# Tuning an antibody against a STAS domain protein

The target, a STAS domain-containing protein from Streptomycetaceae: MSMQWDFERHGEAGVLRLSGFLGERSAQRFQGAFDWALARCTGPVVIDMSALAGCSRDGEAAIAHAAGRLPAGRGPLLLCGPTAEVADLLHTCEALHLVRVVPDLATALAAGDGPA

The starting antibody Fv, numbered sequentially along each chain: VH: QVQLQESGPGLVKPSETLSLTCTVSGGSTVPDILFWGWIRQPPGKGLEWIGSILYGVSTYYNPSLKSRVTISVDTSKNQFSLKMNSMTAADTAVYYCARLAVIEISENTWRYSTYFDYWGQGTLVTVSS VL: QSALTQPPSVSGAPGQRVAISCTGSSANIGDDYDVHWYQQLPRTAPKLLIYGNSNRPSGVPDRFSGSQSGTSASLVITGLQPEDEADYFCQSEEGGFTSVVFGTGTKVTVL

Computed backbone of the complex, before any changes:
């Protein structure tokens, strides 16, 4: 039920891997995890959603809020591996211009490794 | 090995502002990640978290104290500080500074869980007229 | 004002086993936040004893062990020694790791 996460550094990029459910009860947990990811790397931040079972509107809002807090020069917040259901939810997000959805982690790391 | 030392006045008059400094040695306060906290303990009582700072990212405060607490970092002096306004007798306590730590699962992989792995010796602050 | 509930005191004879409970809520321990433990010897600063529910830092004897289940955690001391007489505090988190909560503290007395 609860959202779980771990963090892995890939060069200057950081990968925050999520599992479980991202919603109202876990939104603050996500923001805390994002704060640590920002502090543990200097480059792009990738949210790996490939193990995330679900995401509510409150979860979407938490992602949008995090994307808005990303410092200038660290690029858009990279989201990889969402399920079709979660991807559809993200498509309706008003802050979608602050994120970049890609199919998998390898693509996200290549995008983050290029010119900012 | 990291060492932390609190410094500041031991006596504060009611309504005045407490200003404490924690000096860090034996480790680095210059890395790209600087995580520190302040905790207090009234005589004979339990521990109360005051606040934490993730330098360059955010500062978090105990909601009951937030309106009168400020935490800041001076990396050039390897120091971080606590300022607490409007002191009362209820604020008499031993004040500790401490380092926040995270759990390393494996090389380059961490489980984010915050705890205090190194503590200062504490400094007693008495609020009395 | 969230606090984790601990018994005010527990006691045991040397060599015995004591257990200290730490009861939280669905906002902290029950939301899968870890529990950490500190030992505070008289007139000294707290010292990390257990982190991440069950991990011992270097130098902490294996007679100290921690566990977590549901909304509660437990610290167990086996082979109780006179030097274990101290206050013990649990600690967890709320609000996405941005709010720290301490337990009420337990005095361990060695008889």
């Amino acid at each position: 039920m609860s959202m779980q996460w771990d963090f892995e550094r890939h060069g200057e990029a950081g990968v925050l891997r999520l599992s479980g459910f991202l919603g109202e009860r876990s939104a603050q947990r996500f923001q805390g995890a994002f704060d640590w990811a920002l502090a543990r790397c200097t480059g792009p931040v990738v949210i790996d959603m490939s193990a995330l079972a679900g995401c509510s509107r409150d979860g979407e809002a938490a992602i949008a809020h995090a994307a808005g807090r990303l410092p200038a020069g660290r690029g858009p917040l990279l989201l990889c591996g969402p399920t079709a259901e979660v991807a559809d939810l993200l498509h309706t997000c008003e802050a979608l211009h602050l994120v970049r959805v890609v199919p998998d982690l390898a693509t996200a790391l290549a995008a983050g490794d290029g010119p900012a | 090995q990291v060492q932390l030392q609190e410094s500041g006045p031991g006596l504060v008059k009611p309504s005045e502002t407490l200003s404490l400094t924690c000096t860090v040695s034996g480790g680095s306060t210059v890395p790209d990640i600087l995580f520190w906290g302040w905790i207090r303990q009234p005589p004979g009582k339990g521990l109360e978290w005051i606040g934490s700072i993730l330098y360059g990212v955010s500062t978090y405060y105990n909601p009951s104290l937030k309106s009168r607490v400020t935490i800041s970092v001076d990396t050039s002096k390897n120091q971080f500080s606590l300022k607490m306004n409007s002191m009362t007798a209820a604020d008499t306590a031993v004040y500790y500074c401490a380092r926040l730590a995270v759990i390393e699962i494996s090389e380059n992989t961490w489980r984010y869980s915050t705890y205090f792995d190194y503590w200062g010796q504490g400094t007693l602050v008495t609020v009395s007229s | 004002q969230s606090a984790l509930t601990q018994p005010p005191s527990v006691s045991g004879a040397p060599g015995q086993r004591v257990a200290i409970s730490c009861t939280g809520s669905s906002a902290n321990i029950g939301d899968d936040y870890d529990v950490h433990w500190y030992q505070q010897l008289p007139r000294t600063a707290p010292k990390l004893l257990i982190y991440g529910n069950s991990n011992r830092p270097s130098g902490v004897p294996d007679r100290f062990s921690g566990s977590q289940s549901g909304t509660s955690a437990s610290l167990v001391i086996t082979g109780l020694q006179p030097e274990d007489e101290a206050d013990y505090f649990c600690q967890s988190e709320e609000g996405g790791f941005t709010s720290v909560v301490f337990g009420t503290g337990t005095k361990v007395t060695v008889l």

The site combines a helical face, including target Asp35, Trp36 and Arg40, with a strand running from Gln4 to Arg9. All structures and outcomes here are computed, and none is measured.

## CDR-H1 and CDR-L1

Problem: What does a bulkier side chain, heavy I33W, do in CDR-H1?

Solution: The candidate ranks level with the start, which stays. Tryptophan rests against target Arg40 as isoleucine does, gaining no new partner.

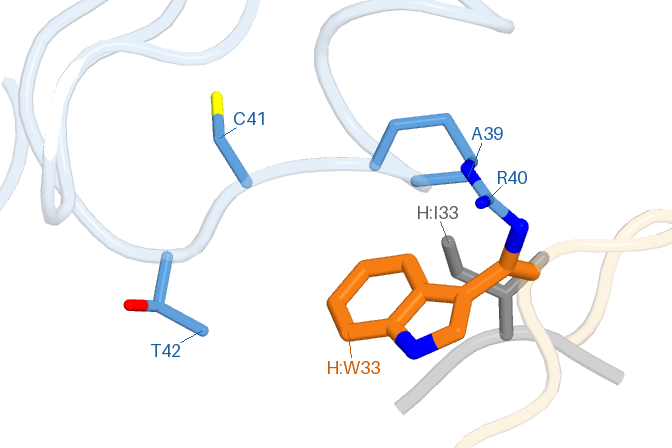
Heavy I33W near target Ala39 and Arg40, with the old side chain gray, the new one orange and target residues blue. These views use one predicted model apiece and draw its polar contacts as dashes; the text counts only contacts that most of the models share.

Problem: How does light D32V, removing a CDR-L1 charge, fare?

Solution: It ranks lower and is dropped. Light Asp32 only grazes target Ser2 and Gln4, yet the candidate cannot be placed reliably. Those polar neighbors may suit aspartate better than valine.

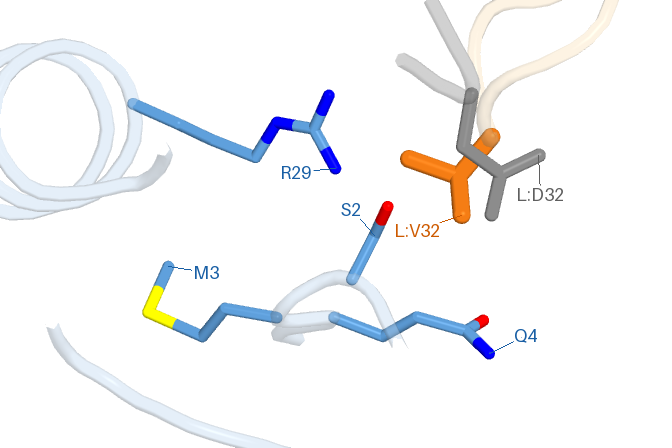
Light D32V beside target Ser2, Gln4 and Arg29.

## Around Asp35 and Trp36

Problem: What comes of heavy S58D + V102K with light S26W?

Solution: The candidate underperforms in silico, with no dependable binding mode. Heavy Ser58 lies near target Asp35, which could repel another aspartate, and lysine replaces a valine packed against target Trp36. Light Ser26 has no lasting contact. The effects cannot be separated.

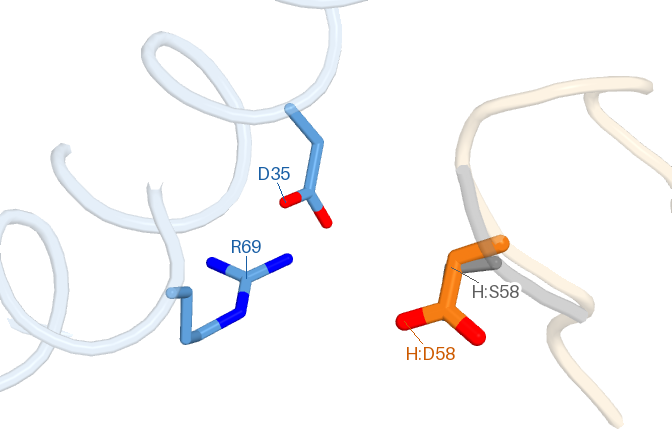
Heavy S58D near target Asp35 and Arg69, overlaid on the earlier design's pose.

Problem: How about heavy V57L + W110R + R111F?

Solution: This scores below the start, and its placement is uncertain. Heavy Val57 touches target Asp35 and Ala39, while heavy Arg111 brushes target Trp5. Heavy Trp110 lies against target Phe7, Arg9 and Arg40, so putting a positive charge there is a plausible, unproven culprit.

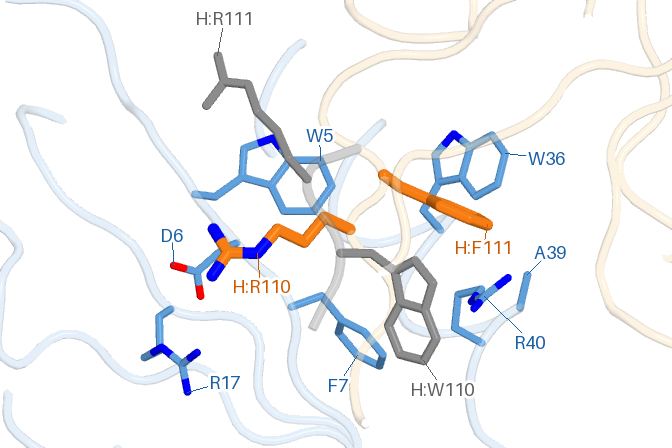
Heavy W110R + R111F near target Trp5, Phe7 and Arg40, overlaid on the earlier design's pose.

Problem: What changes with heavy Y60H + T114V?

Solution: The ranking hardly moves, so the start remains. Histidine gives up the tyrosine's hydrogen bond to target Asp35, suggesting that bond is dispensable. Position 114 makes no steady contact either way.

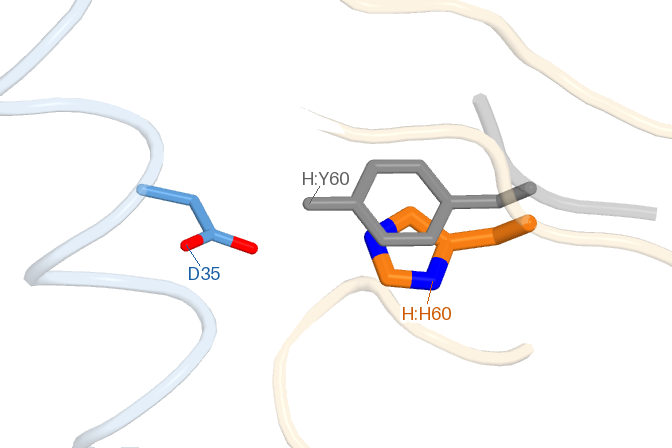
Heavy Y60H beside target Asp35.

Problem: Where does heavy V102N with light S26R land?

Solution: It ranks far higher and becomes the best design so far. In CDR-H3, Asn102 still packs against target Trp36, and its amide adds a hydrogen bond to target Arg40 that valine cannot make. Heavy Asn108 gains a bond to target Arg9, while light Asp31 loses one to target Ser2. Light Arg26 finds no stable partner.

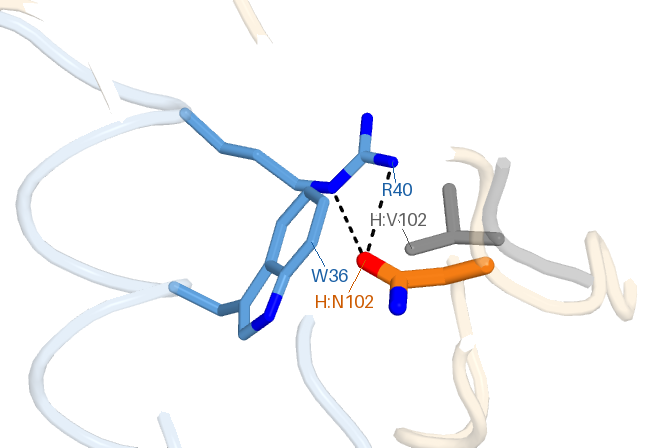
Heavy V102N with target Trp36 and Arg40.

Problem: What happens with heavy F35I + L54S + N102S?

Solution: The candidate falls far below the best design so far, with no reliable pose. All three original residues touch target Trp36, so shrinking them together probably leaves its ring poorly covered.

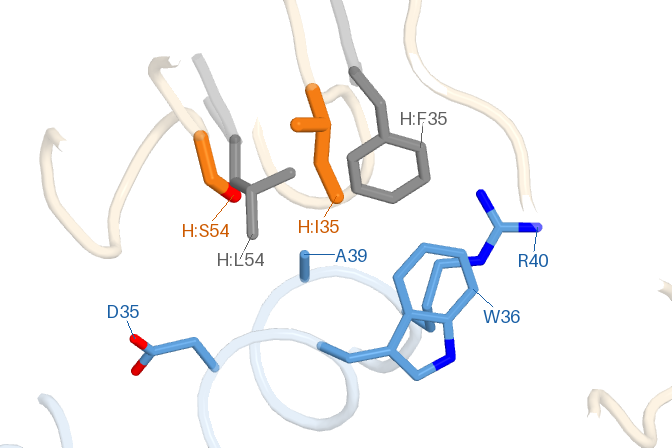
Heavy F35I + L54S facing target Asp35, Trp36 and Ala39.

Problem: And heavy F35S + L54D + Y60F?

Solution: It ranks far lower and cannot be positioned with confidence. Two hydrophobic neighbors of target Trp36 turn polar, a negative charge arrives beside target Asp35, and the hydroxyl bonded to Asp35 disappears. Any of these could contribute.

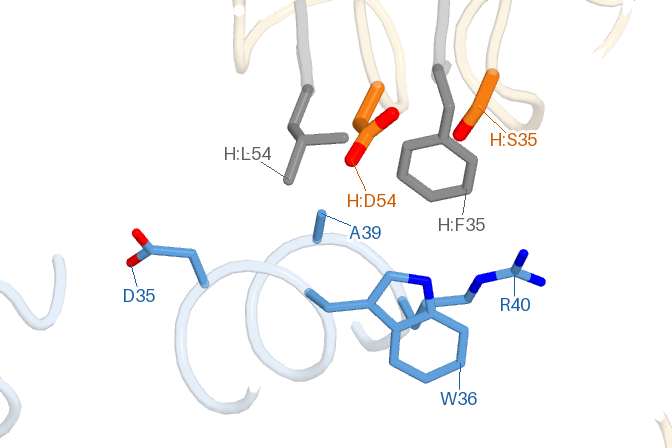
Heavy F35S + L54D facing target Asp35, Trp36 and Ala39.

## The strand and the periphery

Problem: What follows from heavy I33G + T109D with light G95D?

Solution: The candidate underperforms by a wide margin in silico. Glycine forfeits isoleucine's packing on target Ala39 and Arg40. Heavy Asp109 forms a salt bridge with target Arg17 but sits near the like-charged Glu8. Light position 95 skims target Gln28 before and after. Lost packing and repulsion may outweigh the bridge.

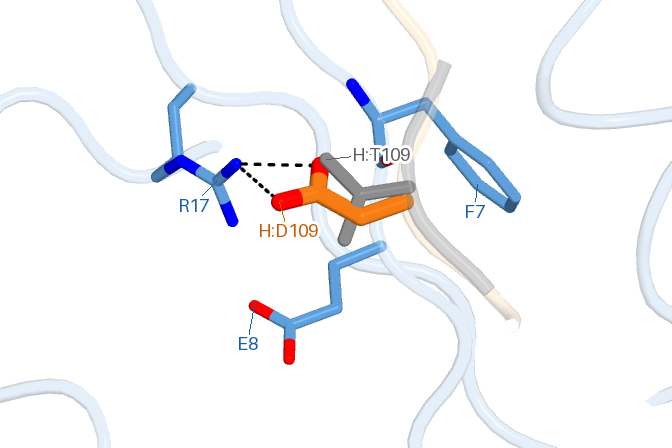
Heavy T109D near target Phe7, Glu8 and Arg17.

Problem: What does the reversion light R26S do?

Solution: It scores about the same and is not adopted. Neither residue holds a target contact, although heavy Tyr112 gains a backbone bond to target Trp5. This points to heavy V102N as the source of the earlier gain.

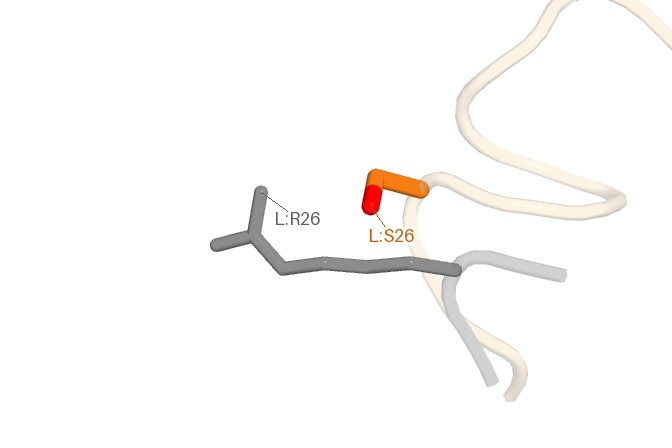
Light R26S, with no target residue near enough to draw.

## CDR-H3 beside Trp5

Problem: How does heavy F35L + Y112W compare?

Solution: It ranks lower and is set aside. Leucine loses phenylalanine's contacts with target Trp36 and Ala39. Heavy Tyr112 packs on target Gly32, Ala33 and Trp36 and hydrogen-bonds to Trp36, whereas tryptophan lies against Trp5 and Trp36 without that bond. Either substitution could be responsible.

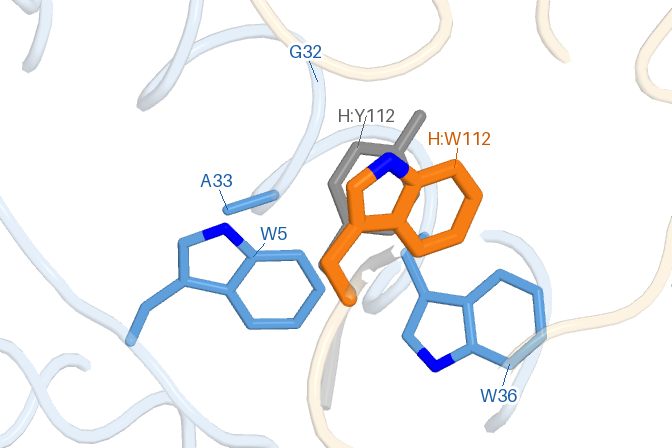
Heavy Y112W among target Trp5, Gly32, Ala33 and Trp36.

Problem: What about heavy N102R + T109S + Y112F?

Solution: The candidate scores far below the best design so far, with no trustworthy pose. Arginine at 102 may be repelled by target Arg40, and phenylalanine lacks the hydroxyl of Tyr112. Heavy Thr109 only brushes the strand. No single cause is isolated.

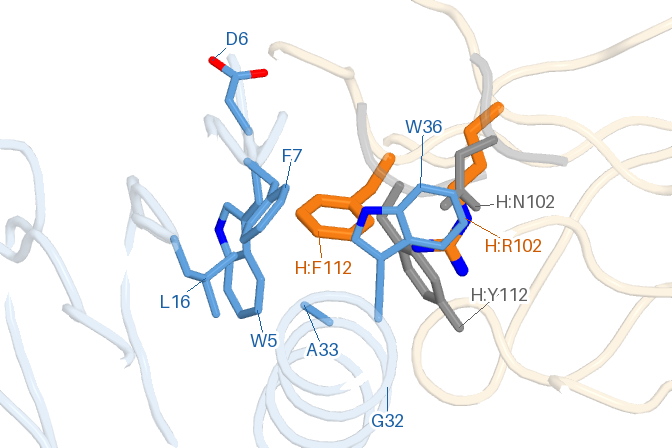
Heavy Y112F + N102R near target Trp5, Phe7 and Trp36.

Problem: What does heavy Y112S do alone?

Solution: It strongly outperforms the best design so far in silico and replaces it. Serine abandons the tyrosine's helix contacts and settles against target Trp5. Heavy Thr109 now packs on target Glu8 and heavy Trp110 on Trp36, while heavy Leu54 trades Trp36 for Ala39. Similar shifts accompany Y112W, so they alone cannot explain the gain. A small side chain may simply let the loop fit the strand better.

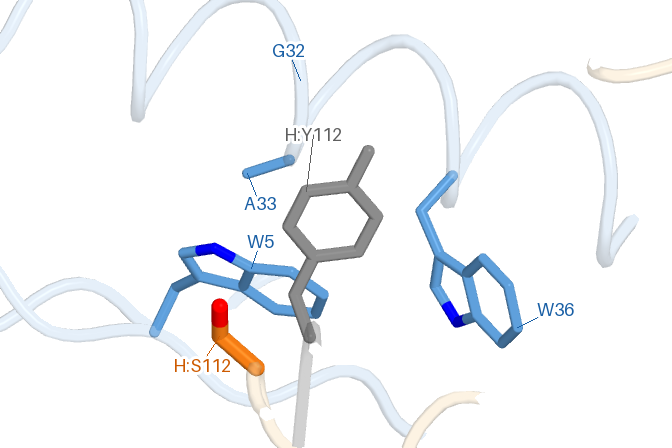
Heavy Y112S among target Trp5, Gly32, Ala33 and Trp36.

Problem: What results from heavy N102V + S113G with light R26S?

Solution: The candidate ranks higher, and all three are kept. With Ser112 present, heavy Asn102 no longer bonds to target Arg40, and valine preserves its packing on Trp36. Heavy Leu54 regains Trp36 as heavy Phe35 loses it. Neither heavy Gly113 nor light Ser26 steadily touches the target, and the contacts do not clearly explain the gain.

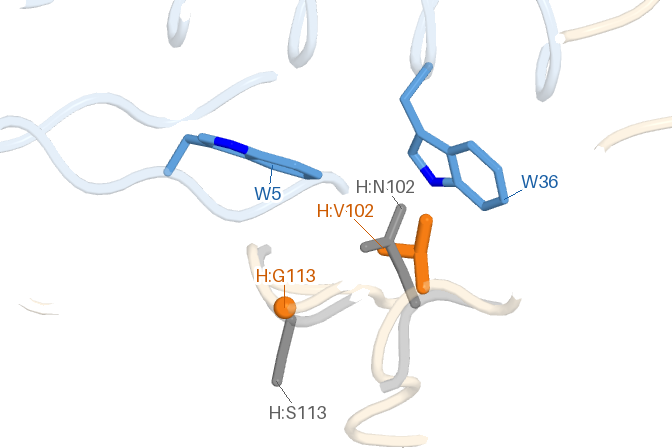
Heavy N102V + S113G near target Trp5 and Trp36.

## What the target wants

That candidate is the overall best, ranking far above the start with a confidently modelled interface. After the reversions, it differs only by heavy Y112S + S113G.

Its sequence: VH: QVQLQESGPGLVKPSETLSLTCTVSGGSTVPDILFWGWIRQPPGKGLEWIGSILYGVSTYYNPSLKSRVTISVDTSKNQFSLKMNSMTAADTAVYYCARLAVIEISENTWRSGTYFDYWGQGTLVTVSS VL: QSALTQPPSVSGAPGQRVAISCTGSSANIGDDYDVHWYQQLPRTAPKLLIYGNSNRPSGVPDRFSGSQSGTSASLVITGLQPEDEADYFCQSEEGGFTSVVFGTGTKVTVL

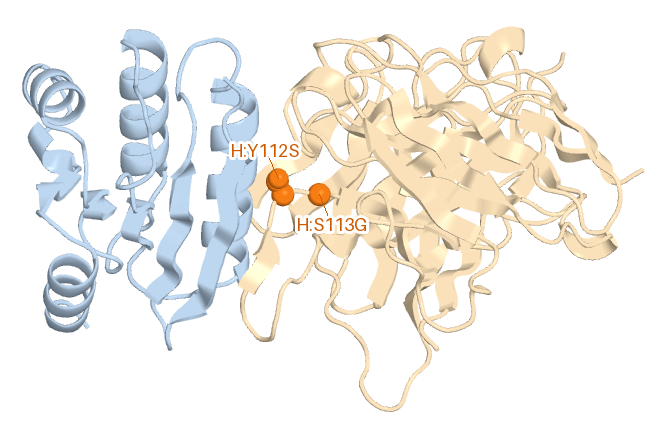
The final complex, target pale blue and binder pale orange, with side chains changed from the start as orange spheres.

The predictions favor a CDR-H3 that pairs with the target's strand. Heavy Asn108, Trp110 and Ser112 make backbone hydrogen bonds with target Arg9, Phe7 and Trp5, respectively. The clearest preference is for small, polar serine over tyrosine at 112, where it also bonds to target Gln4.

On the helical face, the models favor hydrophobic cover for target Trp36 and Ala39, drawn from heavy Leu54, Val57, Val102 and Trp110 and light Phe97. Position 102 accepts a compact, neutral valine or asparagine, depending on its surroundings. At the polar rim, light Asp31 and Tyr33 engage target Arg29, and light Asp32 is worth keeping.

Valine at light 32 is disfavored. On weaker evidence from combined substitutions, so are acids near target Asp35 or Glu8, positive charges at heavy 102 or 110, and shrinking several neighbors of target Trp36 at once.